Binding the Mvd1 C-terminal domain with a minibinder

The binder covers a largely helical surface of the Mvd1 C-terminal domain-containing protein from Trypanosomatidae, where hydrophobic side chains lie among charged ones.

The target sequence is: MRILCAVVKGAAKAVPSSAGMQRSLETSPMMASRIAEVVPRRLELVEAAIRARDFESFAAIAMAESDDLQEICRTTTPPIQYATEDSYAMIRLIKAFNAKRGRNVLGYTFDAGANCFMFTLVQDLPEVVAMLMAHFPTDPEKFYFQEEHLISACAQAKVPDGCANLIDYPKKSFEMLLESCVGSGVRQLGDEESLSKP

The starting minibinder, 84 residues long, is: MSYDDFESVDEYFDYYLDAIEEAIENGDYEEALDYFVSFKDIIVKEFKEDEEFKEELKKSPNYLFKVKQIIIYAIAIDLFLLSS

Folding the sequences together gives this model.
């Protein structure tokens, strides 16, 4: 299984992560339900999906958690927006891709930032990258893969049938496409790194 | 282990974040899952039983990030179990 991070265009954050979390905690109407009910339920669902080895269910939970973070930011007073139009286009693309494939092949999660973190099974990675290149055409010189031998396979892969034009959005290039094995790489790429250090 | 073993919500979260991360770094994904389950069991119990815990969560500025970070670490646990 591989983690991808798509960087479309870097932008300075309007609100730092720590200040944004404090403001959301104080003002978002979603916090009461999230504390009382949503988080405990999702943690139980995450455990069940892991034990069942059910990637589709796990991806659905992770994407729902990410969507809730965006909604918490939007319902904060004053509103916080870490995601950009490119971020929202990525969400639409991934949802349309999964719908076309008839299952959750590609999961996403967003931190307090605009970069799209994605996860998929290694056997699906070439088709995922091919689909991404059909919508965000990017020179393979901008691929920064931990498993460098995968770059050629991904760059040469064919787009799955019906997946070449899933959304109506300008064909921009990624500034970079990162690939890593799971673990501390996801943590190090996030804007939340200050919370993971002593 | 129970929530009473911790002095604060932040100490409870940091203990489990550090334990899960260390287990993942050592390749001990079954141990990482055990820590995740222990974290989940405590928080589920305290949500049912402890109004002071809920009020303490409302005051923790790092709550949103720390919960999200534990779910991100669950990605790593899921990856290992899917590949085995």

Every statement about binding rests on a computed assessment of a predicted structure, and nothing here is measured.

The binder's second helix lays F36 against target L43, V46 and E47, and pairs K40 with that glutamate. Its fourth helix runs from target M31 to F58. Each candidate is made from the running best, initially the start, and compared with it. Mutations always refer to the binder.

Here is the call for F36->M with K54->M: predicted binding is far down. The model cannot place this binder reliably, so there are no new contacts to read. Binder K54, in the third helix, only grazes target I35 beforehand, which makes loss of the well-engaged F36 ring the likelier cause. The start remains the running best.

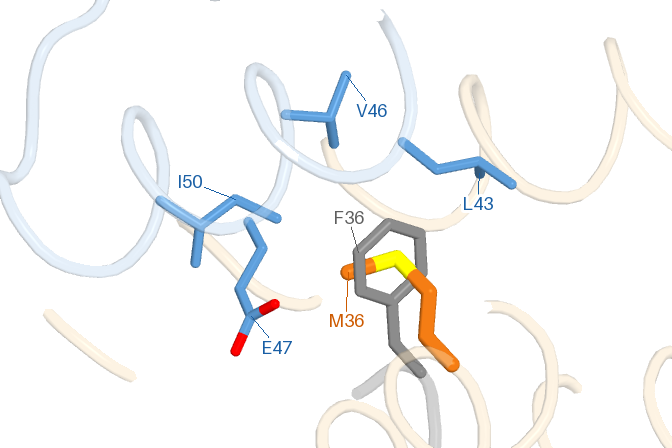
F36->M beside target L43, V46, E47 and I50, with the old side chain gray, the new one orange and target residues blue. These views use one predicted model apiece and draw its polar contacts as dashes; the text counts only contacts that most of the models share.

F36->I with L81->M is worth a look, because it severely impairs predicted binding. Again the binder's placement is uncertain. Binder L81 hydrogen-bonds to target R53 through its backbone, which methionine shares. Both rejected candidates replace F36, suggesting that this site needs a ring, though neither tests that mutation alone.

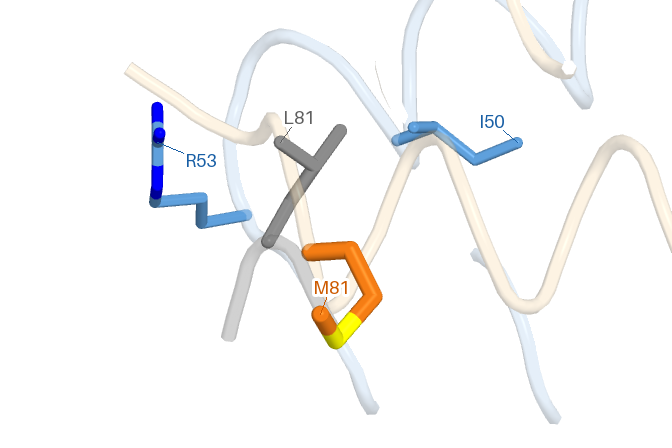
L81->M, overlaid on the earlier design's pose, near target I50 and R53.

If I43->Y and F65->K are made, the binder is predicted to bind better. In the second helix, isoleucine only brushes target V39 and L43, whereas tyrosine rests against both and against P40. In the fourth, lysine gives up most of phenylalanine's contact with target M21. The added packing may help, but the effects cannot be separated. This becomes the running best.

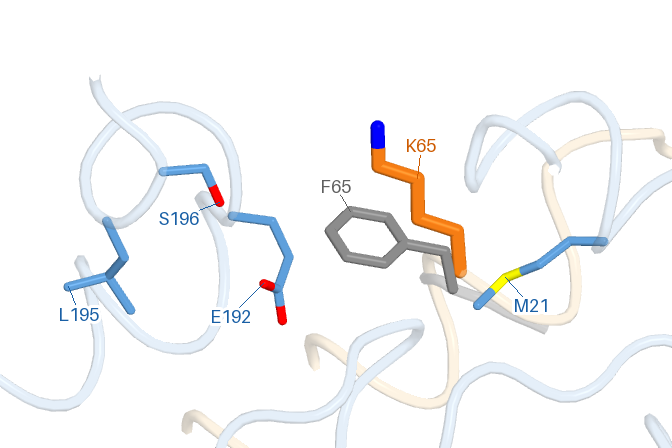
F65->K with target M21, E192, L195 and S196.

P61->Y with F80->Y is expected to leave binding about as is. In a binder loop, Y61 settles against target Q22, which proline only skims. Either ring at position 80 stays marginal to target M1 and V182, and binder E21 loses its salt bridge to target R187. Neither mutation is kept.

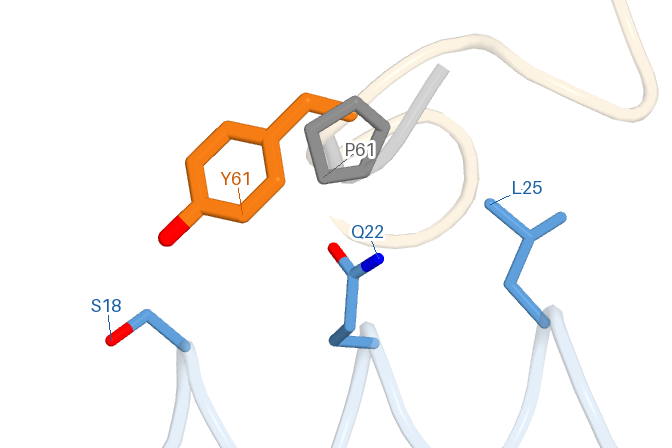
P61->Y near target S18, Q22 and L25.

Evaluated in the model, I75->L with F80->V neither helps nor hurts binding appreciably. Leucine meets target F58 and F119 just as isoleucine does, as suits a conservative hydrophobic swap. Valine drops the faint contacts at position 80, and a few others lapse elsewhere at little apparent cost. The running best stands.

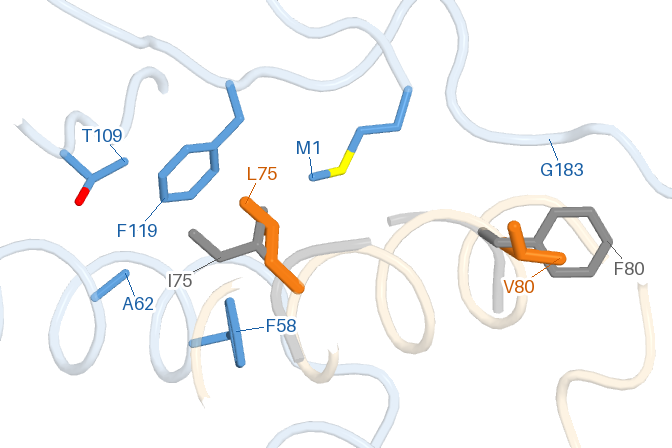
I75->L and F80->V with target M1, F58 and F119.

For I24->Y with Y29->L, the call is that predicted binding is sharply down. Y24, in the first helix, gains a hydrogen bond to the backbone of target V182 and contact with V186, while L29 loses tyrosine's hold on V182. Binder V44 and A74 also part from target E44 and F58, respectively. The bulky Y24 may shift how the binder sits, and the pair is dropped.

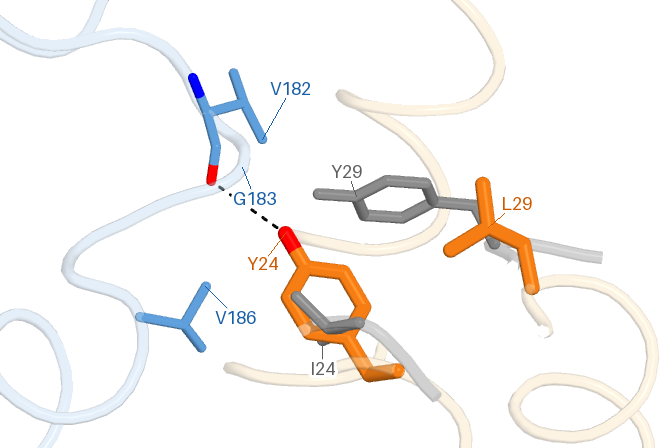
I24->Y and Y29->L beside target V182, G183 and V186.

F47->V with D78->F deserves a look, because it greatly improves predicted binding. In the fourth helix, D78 holds a charge against hydrophobic target I50 and F58. Phenylalanine keeps these neighbors and adds R53, D54 and F55, plausibly filling the site without the cost of stripping water from a carboxylate. Meanwhile V47 keeps target P40 but releases A36, and binder Y43 gains a hydrogen bond to the backbone of target I35. Credit belongs to the pair, which joins the running best.

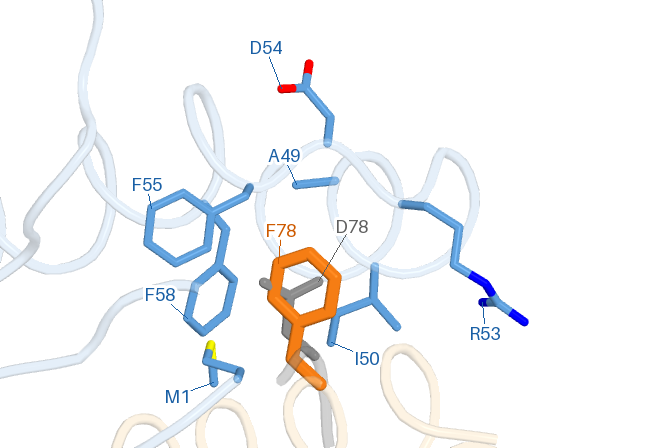
D78->F among target I50, R53, D54, F55 and F58.

If V67->Y and I71->F are made, the binder is predicted to bind about equally well. Both fourth-helix side chains reach further. Y67 adds target R34, L43 and E65 to V39, and F71 presses against target V46, I61, A62 and E65, where isoleucine makes only light contact. However, binder L64, A74 and I75 lose contacts along the same helix, which may cancel the gain. The pair is not kept.

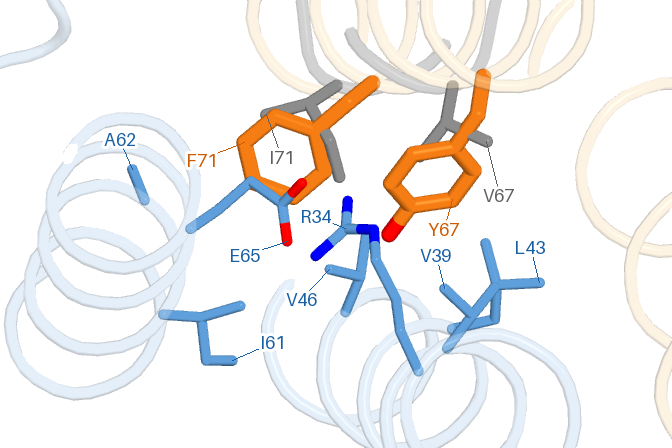
V67->Y and I71->F with target R34, V39, L43, V46, I61, A62 and E65.

On computed binding, Y43->Q with F80->Y neither helps nor hurts much. Glutamine retains target L43 but loses V39, P40 and the hydrogen bond to I35. Y80 loosens from target V182, while binder E25 gains a salt bridge to target R187. The ring at position 43 thus seems dispensable here, although the running best is unchanged.

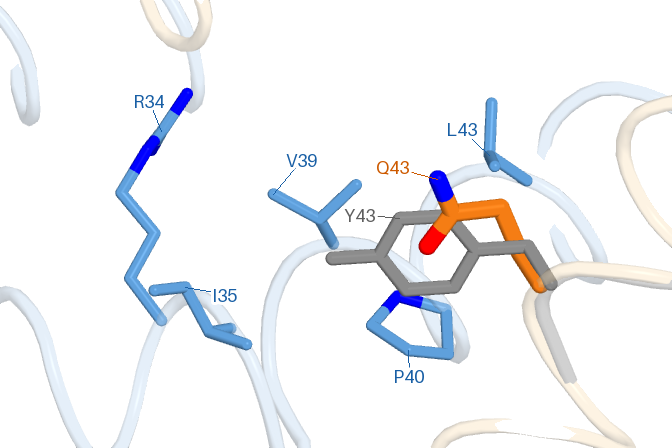
Y43->Q near target I35, V39, P40 and L43.

Here is the call for F39->V with I71->F: predicted binding is up. Valine withdraws from target L43, while position 71 goes from glancing contact to lying against target R42, L43, V46 and E65. Since I71->F brings no net gain alongside V67->Y, its value may depend on its neighbors, with the smaller V39 perhaps making room. Both mutations enter the running best.

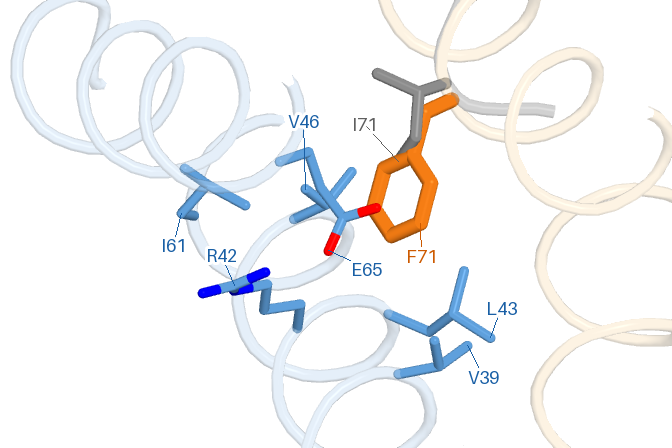
I71->F among target R42, L43, V46 and E65.

V67->L with A74->R merits a look, because it impairs predicted binding. Leucine preserves the contact with target V39. Arginine extends beyond alanine's partner, target F58, to V46 and A62, while binder F71 loses V46. A long, charged side chain probably crowds this hydrophobic patch, though leucine may contribute. Neither is carried forward.

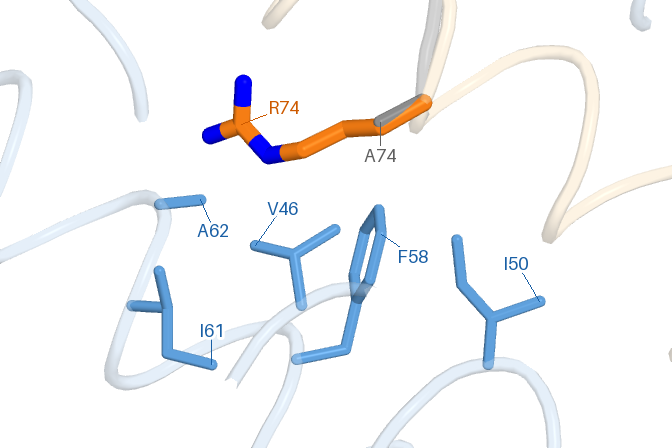
A74->R beside target V46, F58 and A62.

If Y43->R and F71->Y are made, the binder is predicted to bind worse. Arginine keeps the hydrogen bond to target I35 but loses L43, and Y71 loses target R42. Both bring more polarity to largely nonpolar surroundings, so either could be responsible. The running best stays.

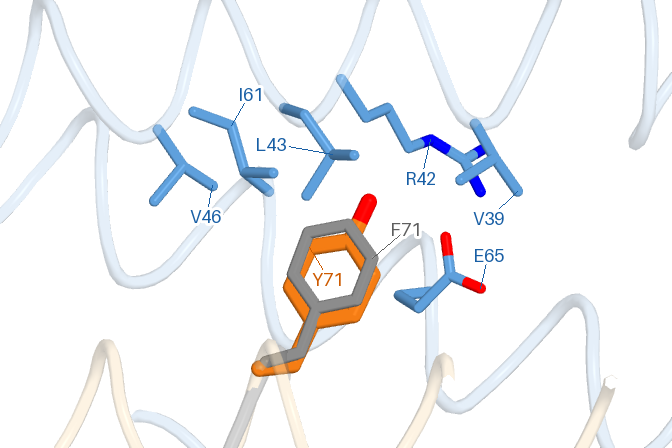
F71->Y with target R42, L43, V46 and E65.

A76->Q with F80->Y is expected to leave binding essentially unchanged. Glutamine touches target V186 as alanine does, and tyrosine lets go of target V182. This edge of the fourth helix appears tolerant, and neither mutation is retained.

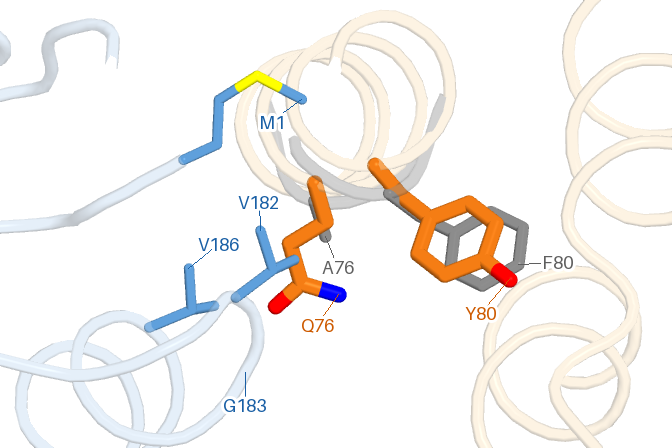
A76->Q and F80->Y near target M1, V182, G183 and V186.

In the model, Y29->T with L33->F neither helps nor hurts binding noticeably. In the second helix, threonine loses target V182, while F33 adds target E47 and R51 to leucine's contact with I50. The changes may offset each other, or both may matter little. The running best is unchanged.

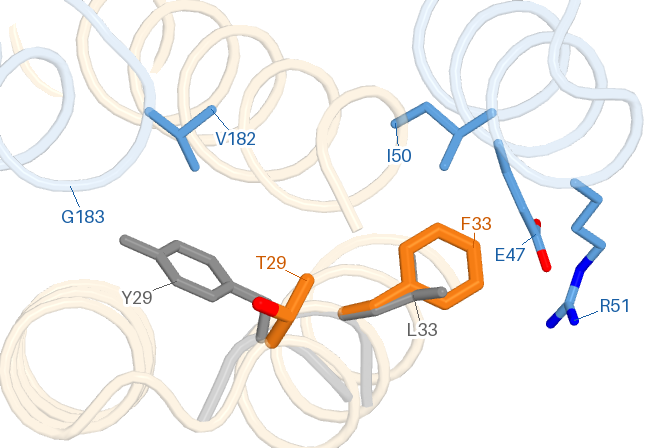
L33->F and Y29->T with target E47, I50, R51 and V182.

For S60->A with L82->M, the call is that predicted binding is roughly flat. Loop position 60 only skims target L25 with either residue. Near the binder's end, methionine keeps target R53 and trades M1 for L121, one hydrophobic partner for another. The pair is left out.

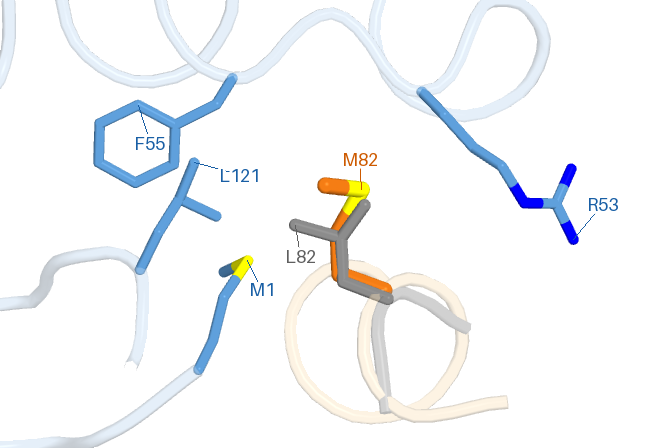
L82->M among target M1, R53, F55 and L121.

The best design overall carries F39->V, I43->Y, F47->V, F65->K, I71->F and D78->F. Its interface is modelled confidently, and it is predicted to bind far better than the start.

Its sequence is: MSYDDFESVDEYFDYYLDAIEEAIENGDYEEALDYFVSVKDIYVKEVKEDEEFKEELKKSPNYLKKVKQIFIYAIAIFLFLLSS

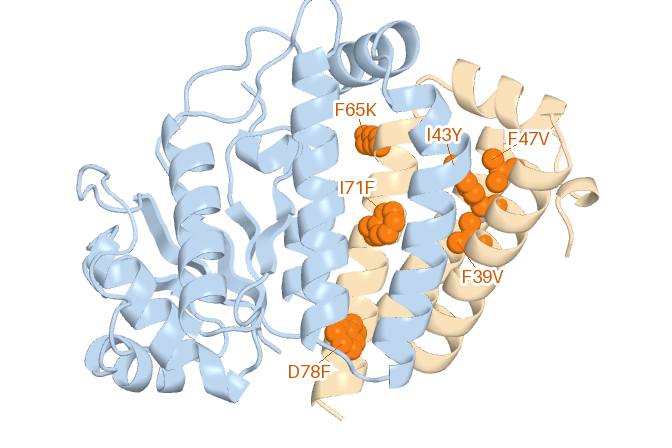
The final complex, with the target pale blue, the binder pale orange and side chains that differ from the start as orange spheres.

Against this target, the predictions favor aromatic, nonpolar side chains along the binder's second and fourth helices: F36 against target L43 and V46, F78 against target I50, F55 and F58 (accompanied by V47), and F71 against target L43 and V46 (accompanied by V39). Binder Y43, introduced with K65, covers target V39 and P40, though glutamine appears tolerated. Binder K40 and K68 supply polar links to target E47 and T109, but are never varied.

Because the mutations come in pairs, these preferences are inferences. The predictions argue against removing the F36 ring, combining Y24 with L29, placing charge at binder position 74 or 78, and pairing R43 with Y71. They show little to gain from the swaps tried at binder positions 60, 61, 76, 80 and 82, and they favor added bulk mainly where it fits the target's hydrophobic surface without displacing its neighbors.